# Antibody Fv variants against an archaeal ArsR family regulator

A tryptophan on a β-strand marks the site on this target, an ArsR family transcriptional regulator from Archaea. Around it lie a largely nonpolar helix face, an arginine and several acidic loop residues. All structures and outcomes described here are computed predictions, and none has been measured experimentally.

Target sequence: MAKTLTEPDAERFVIELLRMRGPMTTREIEEIAQKEGKRCPDETVLFLTKLRSKGIIKGEISEERRGWVWSI

Starting Fv sequence: VH: EVQLVQSGAEVKKPGSSVKVSCKASGYTFSAYGISWVRQAPGQGLEWMGVIARIFGITNYAQKFQGRVTITADESTSTAYMELSSLRSEDTAVYYCARDPGMEQPDPDYWGQGTLVTVSS VL: NFMLTQPHSVSESPGKTVTISCTRSSGDVRLGGVQWYQQRPGSAPTTVIYDDDKRPSGVPDRFSGSIDSSSNSASLTISGLKTEDEADYYCQSFSVKEIIYVFGGGTKLTVL

In silico complex, binder last:
């Protein structure tokens, strides 16, 4: 039922989400996308690391969140 | 279904090296790390190291630093663990396990194990 | 680093409840998450609890996990013990900062 976003639409979705909500884990991003009937073009974590490698978002390890936290 | 299938048992002489393979199927290989764990006869589980190329991570337990090399080939969905300068105390069953790393808390899936026997 | 300490062995009768402890020597046990593995003789380990208290599909609900922050420990509780539960049990945690994995020493569960 979830619609797979194009890469530009998924990038925009992630950027807007992080601007609106601040730093988020991969799971939090996946949960919001799913609630809105949306899906990244790949595994969410693979797509987010692609955005990170392009310098579009940042990612840091967080002990408190037990994983990577993504931000603008 | 997730499967991790390891290469067969090996008998090695002291001072040589062994390279164990772990072929993954049933999931997106590049999205997850692979951890290597060994178990000497009658002993507990001992973590050796992890590779999670998605995050640029390869890390080894201090005990194995300098002797172990863990690699992965995404085109074949296969991870490898190579242990050099083998000694009799390296006799163990070597397991690979799909490792969510720090990211997705999924249950681990384990390979069937590879017995490596080091004897003179 | 840190160490995870488990009792060497525990035993209990069928139908009863057993708790296996896993105490973290330094750093907060809540930071790394705790996995529990069951290993029967001659077999690879299988996950019975992950992320402190979650069960994989197919694991009976008589297996449960918990965290006690005051003692800096995790526990695996198995209720309604069955003879098939006789196995070695390992806890495992992760240091996110150091990117290392630590296993407990293992606990042999005997069901009498």
């Amino acid at each position: 039922m979830a619609k797979t976003l194009t890469e530009p639409d998924a990038e925009r979705f992630v950027i807007e989400l992080l601007r609106m909500r601040g730093p988020m884990t991969t799971r939090e991003i996946e949960e919001i996308a799913q609630k809105e009937g949306k899906r990244c073009p790949d595994e969410t974590v693979l797509f987010l690391t692609k955005l990170r490698s392009k310098g579009i978002i940042k990612g840091e390890i967080s002990e408190e969140r037990r994983g990577w936290v993504w931000s603008i | 279904e997730v499967q991790l299938v390891q290469s067969g048992a090996e008998v090695k002489k002291p001072g040589s090296s062994v390279k164990v393979s772990c072929k993954a199927s049933g999931y997106t290989f590049s999205a997850y790390g692979i951890s290597w764990v060994r178990q000497a006869p009658g002993q507990g589980l001992e973590w050796m190291g992890v590779i999670a190329r998605i995050f640029g991570i390869t890390n080894y337990a201090q005990k194995f630093q300098g002797r172990v090399t863990i690699t992965a080939d995404e085109s074949t969905s296969t991870a490898y663990m190579e242990l050099s300068s083998l000694r009799s105390e390296d006799t163990a069953v070597y397991y690979c396990a799909r490792d969510p790393g720090m990211e997705q808390p999924d249950p681990d899936y384990w390979g069937q194990g590879t017995l490596v026997t080091v004897s003179s | 680093n840190f160490m995870l300490t488990q009792p060497h062995s525990v035993s209990e009768s069928p139908g009863k409840t057993v708790t296996i402890s896993c105490t973290r020597s330094s750093g907060d046990v809540r930071l790394g998450g705790v996995q529990w593995y069951q290993q029967r003789p001659g077999s690879a380990p299988t996950t019975v609890i992950y992320d402190d208290d979650k069960r994989p599909s197919g694991v009976p609900d008589r297996f449960s996990g918990s965290i006690d922050s005051s003692s800096n420990s995790a526990s695996l509780t198995i209720s309604g013990l069955k003879t098939e539960d006789e196995a070695d049990y390992y806890c495992q945690s992760f240091s996110v900062k150091e990117i290392i994995y630590v296993f407990g020493g293992g606990t042999k569960l005997t069901v009498l």

Numbering is sequential along each chain. Binder residues are marked heavy-chain or light-chain, and each design is made from and compared with the reference, the best design so far.

Design 1. The edit is S to R at heavy-chain position 30, where serine only grazes target L46. The variant is predicted to engage the target about as strongly as the reference, and the edit is not kept. Arginine forms a salt bridge with target D42 and rests against L46, but these contacts bring no clear gain in this background.

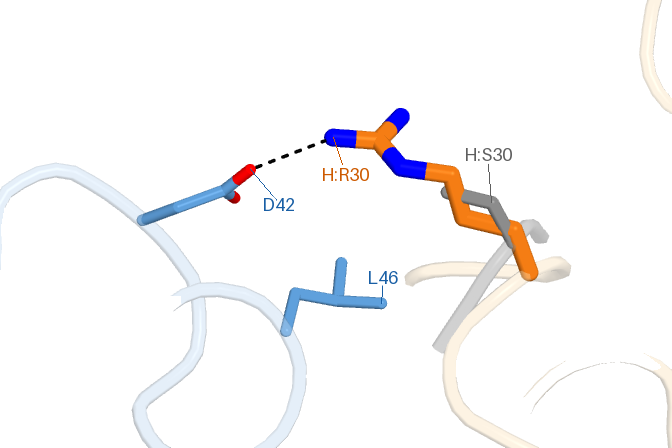
S to R at heavy-chain position 30 near target D42 and L46, with the old side chain gray, the new one orange and target residues blue. Dashes in these pictures mark polar contacts in a single prediction; the text goes by what most predictions agree on, which may be fewer bonds.

Design 2. The edit is I to R at heavy-chain position 54, where isoleucine lies against V45, L46 and T49 of the target helix. After this edit, the binder is expected to bind more loosely, so isoleucine stays. The arginine cannot be placed with confidence. A long, charged side chain probably suits this largely nonpolar patch poorly.

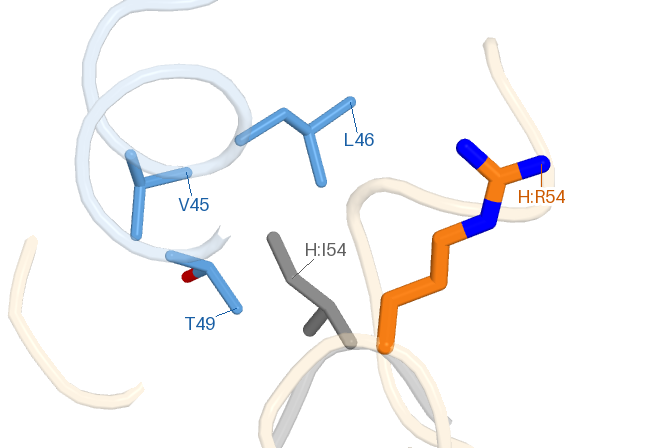
I to R at heavy-chain position 54, with target V45, L46 and T49.

Design 3. The edit is V to R at light-chain position 96, where valine contacts target I61 and E63. Owing to this edit, the modelled interaction is greatly reinforced, and the design becomes the reference. Arginine lies along target I61 and R66, and its backbone hydrogen-bonds to E63. Further backbone hydrogen bonds appear from light-chain K97 to target E63 and from heavy-chain G101 to target W68. Together these plausibly outweigh the like charge of nearby target R66.

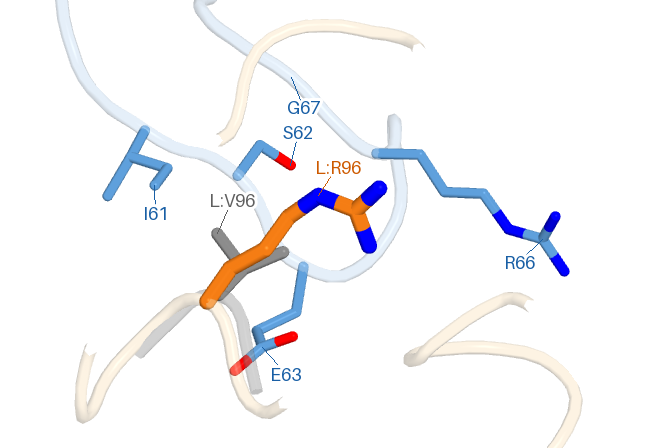
V to R at light-chain position 96, with target I61, S62, E63, R66 and G67.

Design 4. The edits are I to V at heavy-chain position 54 and G to N at heavy-chain position 101. Isoleucine contacts target V45, L46 and T49, and the glycine backbone hydrogen-bonds to target W68. The computed verdict on the pair is beneficial, and both edits enter the reference. Valine keeps the same helix contacts, while asparagine only brushes W68 in this model. Heavy-chain I57 gains contact with target W68, and heavy-chain M102 leaves target I61. The interface may settle differently, but neither edit can be credited alone.

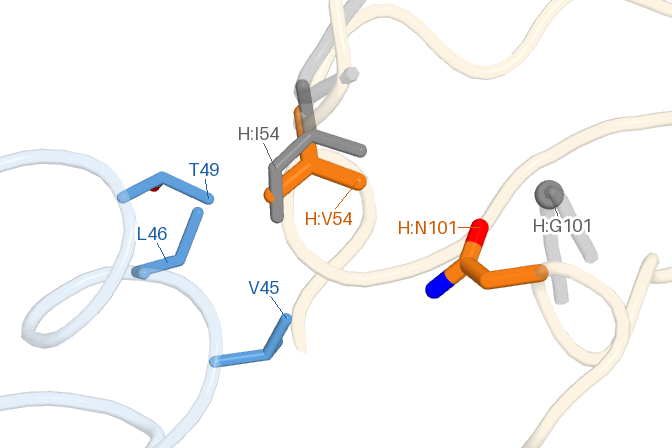
I to V at heavy-chain position 54 and G to N at heavy-chain position 101, with target V45, L46 and T49.

Design 5. The edit is R to V at light-chain position 96, where arginine contacts target I61 and R66 and bonds through its backbone to E63. With valine, the design ranks below the reference in predicted binding, and arginine stays. Valine touches target I61 and E63 without the hydrogen bond, and light-chain K97 no longer rests against E63. A looser fit around that glutamate is the likely cause.

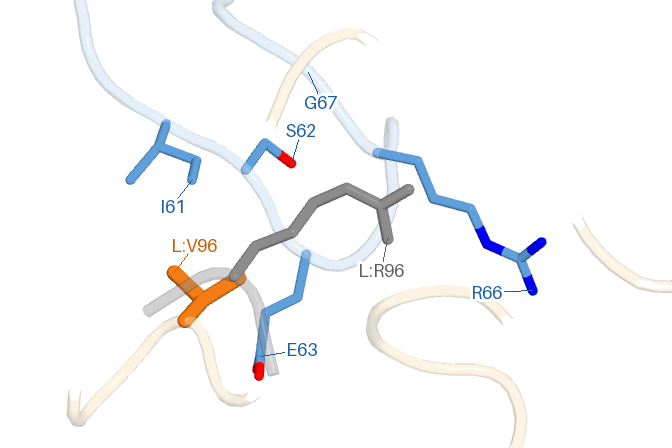
R to V at light-chain position 96, with target I61, S62, E63, R66 and G67.

Design 6. The edit is S to R at heavy-chain position 30, now in the current reference, where serine still has only marginal contact with target L46. The variant is predicted to engage the target more strongly and becomes the reference. Arginine pairs with target D42 and lies against L46, which plausibly suits its charged tip and aliphatic stem. Design 1 shows the same contacts, so they do not explain why the gain appears only here.

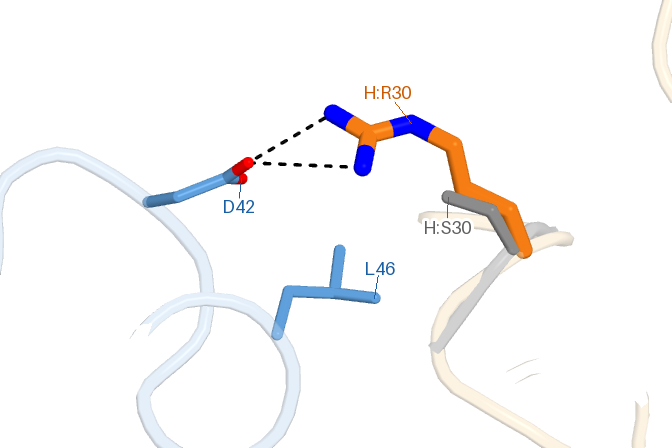
S to R at heavy-chain position 30, with target D42 and L46.

Design 7. The edit is S to E at light-chain position 95, where serine scarcely reaches target E63. After the edit, the binder is expected to bind much as before, and the reference stands. Glutamate brings a negative charge close to E63, but water may screen the repulsion.

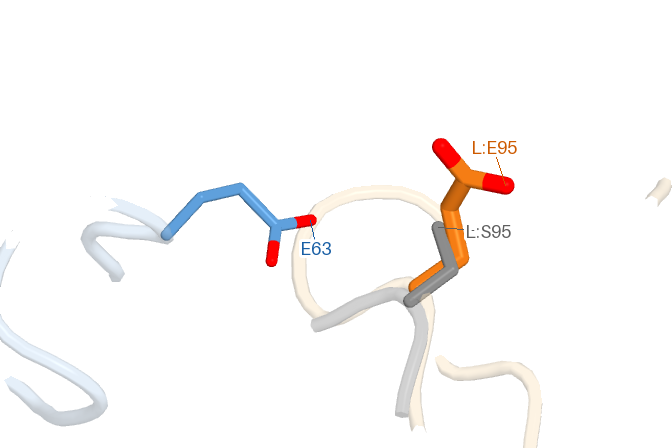
S to E at light-chain position 95, with target E63.

Design 8. The edit is D to S at light-chain position 51, where aspartate forms a salt bridge with target R66. The modelled interaction is essentially undisturbed, and the edit is not kept. Serine only skims R66, while heavy-chain Q104 gains contact with it. That contact and the neighbouring salt bridge from light-chain D52 may cushion the loss.

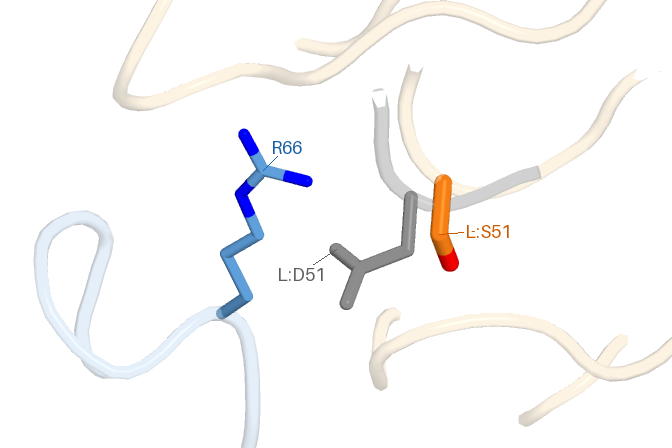
D to S at light-chain position 51, with target R66.

Design 9. The edit is S to T at light-chain position 95, at the fringe of target E63. The computed verdict is inconsequential, and serine stays. Threonine makes equally little contact with E63, which suggests, as design 7 does, that this side chain contributes little.

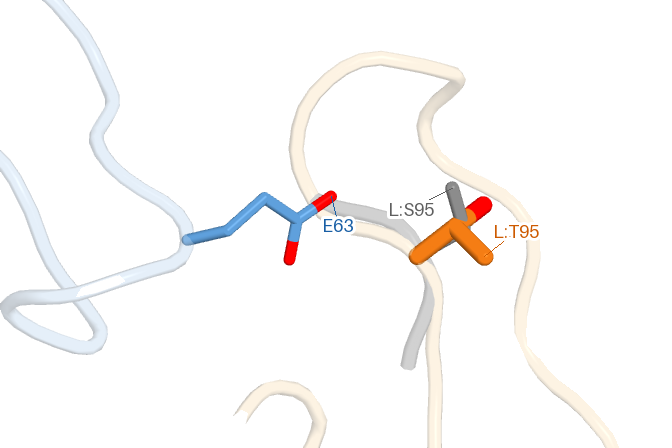
S to T at light-chain position 95, with target E63.

Design 10. The edit is R to Y at light-chain position 96, where arginine lies along target I61 and R66 with its backbone bonded to E63. With tyrosine, predicted binding ranks below that of the reference, which is retained. Tyrosine contacts all three residues and hydrogen-bonds to the backbone of R66. However, neither it nor light-chain K97 makes a backbone hydrogen bond to target E63, and the new contacts apparently do not compensate.

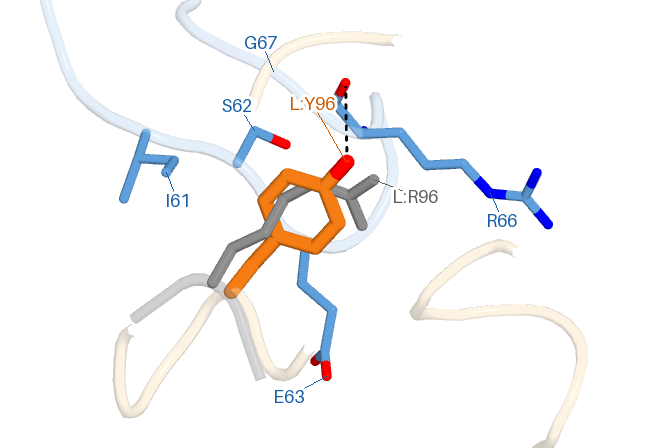
R to Y at light-chain position 96, with target I61, S62, E63, R66 and G67.

Design 11. The edit is Q to L at heavy-chain position 104, where glutamine lightly touches target R27 and R66. The variant is predicted to engage the target about as strongly as the reference and is not carried forward. Leucine settles against R27, a contact perhaps too peripheral to matter.

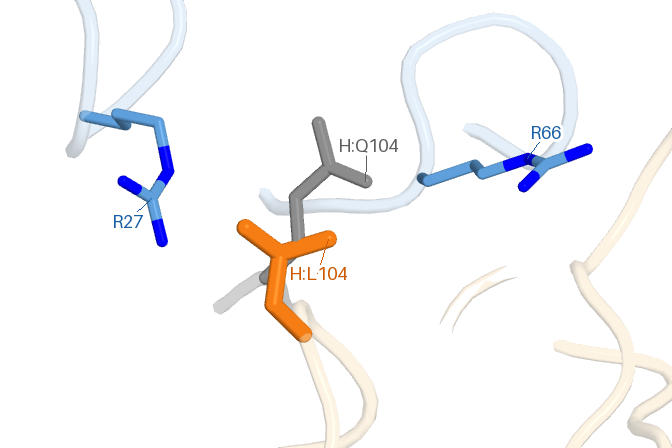
Q to L at heavy-chain position 104, with target R27 and R66.

Design 12. The edit is R to Q at light-chain position 30, whose backbone hydrogen-bonds to target R66. After the edit, binding is expected to be about the same, and the reference is unchanged. Glutamine keeps the bond, and light-chain R96 gains close contact and a salt bridge with target E63. The position probably tolerates the exchange because it binds through its main chain.

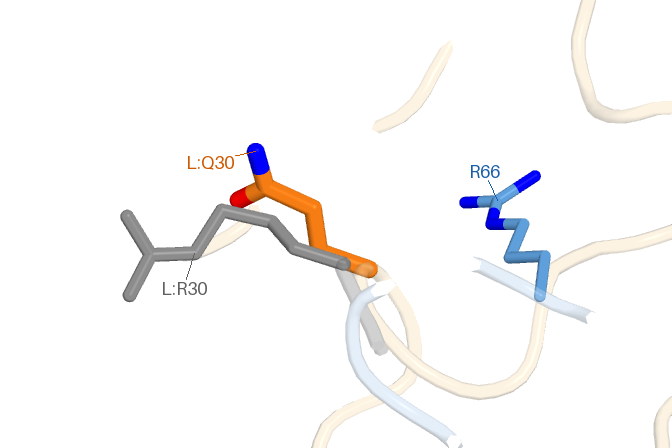
R to Q at light-chain position 30, with target R66.

Design 13. The edits are E to Q at heavy-chain position 103 and R to I at light-chain position 96. Glutamate contacts target G67 and W68 and hydrogen-bonds to T26 and the W68 backbone; arginine contacts target I61, R66 and E63. Owing to the pair, the modelled interaction is severely undermined, and neither edit is kept. Glutamine adds contact with target V45 and retains the T26 bond, but not the bond to W68. Isoleucine keeps I61 and R66 but loses the backbone bond to E63. Light-chain K97 and heavy-chain N101 lose the backbone bonds they make in the reference to target E63 and W68, respectively, and heavy-chain V54 leaves target T49. The lost hydrogen bonds probably matter, though each edit's share is unknown.

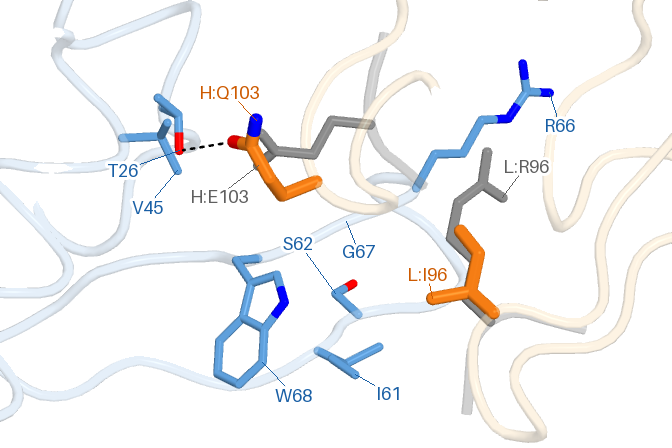
E to Q at heavy-chain position 103 and R to I at light-chain position 96, with target T26, V45, I61, S62, R66, G67 and W68.

Design 14. The edit is G to L at light-chain position 33, where glycine just reaches target R66. The computed verdict is strongly detrimental, and glycine stays. Leucine presses against R66, and heavy-chain E103 loses contact with target G67. The added bulk probably crowds R66 and shifts its strand away from the binder.

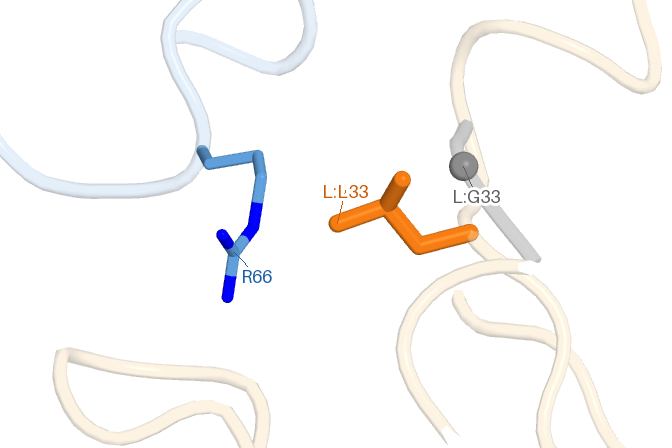
G to L at light-chain position 33, with target R66.

Design 15. The edit is F to R at heavy-chain position 55, where the ring sits among target V45, T49, W68 and W70. With arginine, the design ranks below the reference in predicted binding and is set aside. Arginine contacts only target I61 and W68. Heavy-chain V54 parts from target L46 and T49, and heavy-chain N101 loses its bond to target W68. New hydrogen bonds, from heavy-chain E103 to target W68 and from light-chain S95 to target E63, seem unable to replace the aromatic packing.

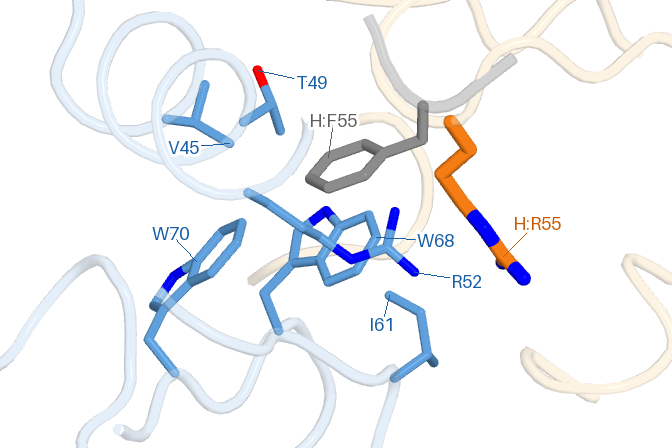
F to R at heavy-chain position 55, with target V45, T49, R52, I61, W68 and W70.

Design 16. The edit is R to V at light-chain position 96, this time with heavy-chain R30 present. The outgoing arginine contacts target I61, R66 and E63. The variant is predicted to engage the target less strongly than the reference, which stands. Valine touches only I61, and both it and light-chain K97 lack backbone bonds to target E63. Arginine appears to hold this loop in position for those bonds.

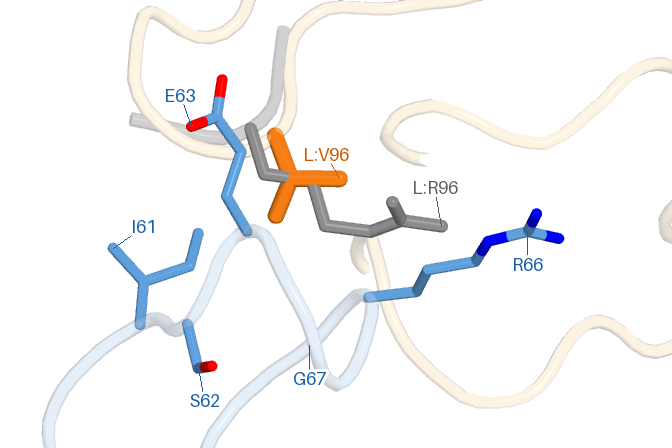
R to V at light-chain position 96, with target I61, S62, E63, R66 and G67.

Design 17. The edits are R to S at heavy-chain position 30 and E to R at heavy-chain position 103. The outgoing arginine contacts target D42 and L46, and the glutamate contacts target T26, G67 and W68. After both edits, the binder is expected to bind far more loosely, and neither is kept. Serine gives up the D42 salt bridge. Heavy-chain R103 trades the glutamate's contacts for salt bridges with target E30 and E43 and contact with V45, while heavy-chain N101 loses its bond to target W68. The new charge pairs apparently cannot offset these losses, but the two edits cannot be separated.

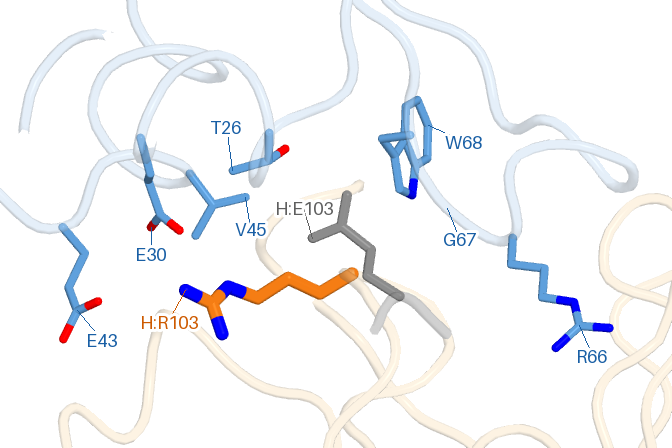
E to R at heavy-chain position 103, with target T26, E30, E43, V45, R66, G67 and W68.

Design 6 is the best overall, with a confidently modelled interface and predicted binding far better than at the start. It carries S to R at heavy-chain position 30, I to V at 54 and G to N at 101, together with V to R at light-chain position 96.

Final Fv sequence: VH: EVQLVQSGAEVKKPGSSVKVSCKASGYTFRAYGISWVRQAPGQGLEWMGVIARVFGITNYAQKFQGRVTITADESTSTAYMELSSLRSEDTAVYYCARDPNMEQPDPDYWGQGTLVTVSS VL: NFMLTQPHSVSESPGKTVTISCTRSSGDVRLGGVQWYQQRPGSAPTTVIYDDDKRPSGVPDRFSGSIDSSSNSASLTISGLKTEDEADYYCQSFSRKEIIYVFGGGTKLTVL

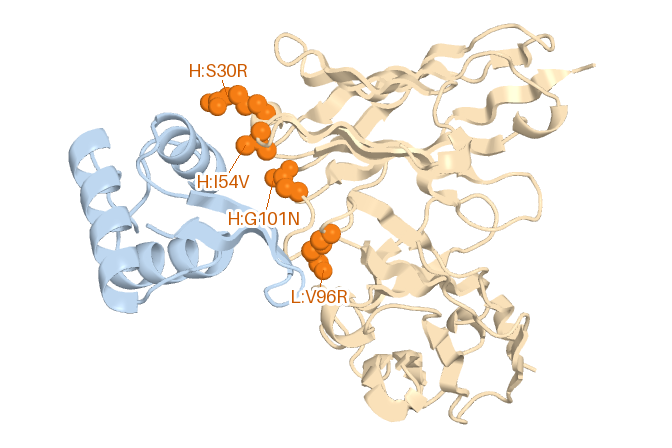
The whole final complex, with the target pale blue, the binder pale orange and side chains that differ from the start as orange spheres.

On the helix side of this target, the predictions favor a branched nonpolar residue at heavy-chain position 54, against target L46 and T49, and phenylalanine at heavy-chain position 55, spanning target V45, W68 and W70. Arginine at heavy-chain position 30, paired with target D42, helps once the other retained edits are present. Along the strands, they favor arginine at light-chain position 96, with backbone hydrogen bonds from it and light-chain K97 to target E63. Glutamate at heavy-chain position 103, bonded to target T26 and W68, also appears favored, although it is only ever changed alongside another edit.

The predictions argue against arginine at heavy-chain positions 54 and 55, valine or tyrosine at light-chain position 96, and bulk in place of light-chain G33 beside target R66. Light-chain positions 30, 51 and 95 and heavy-chain position 104 accept the edits tried with little predicted effect.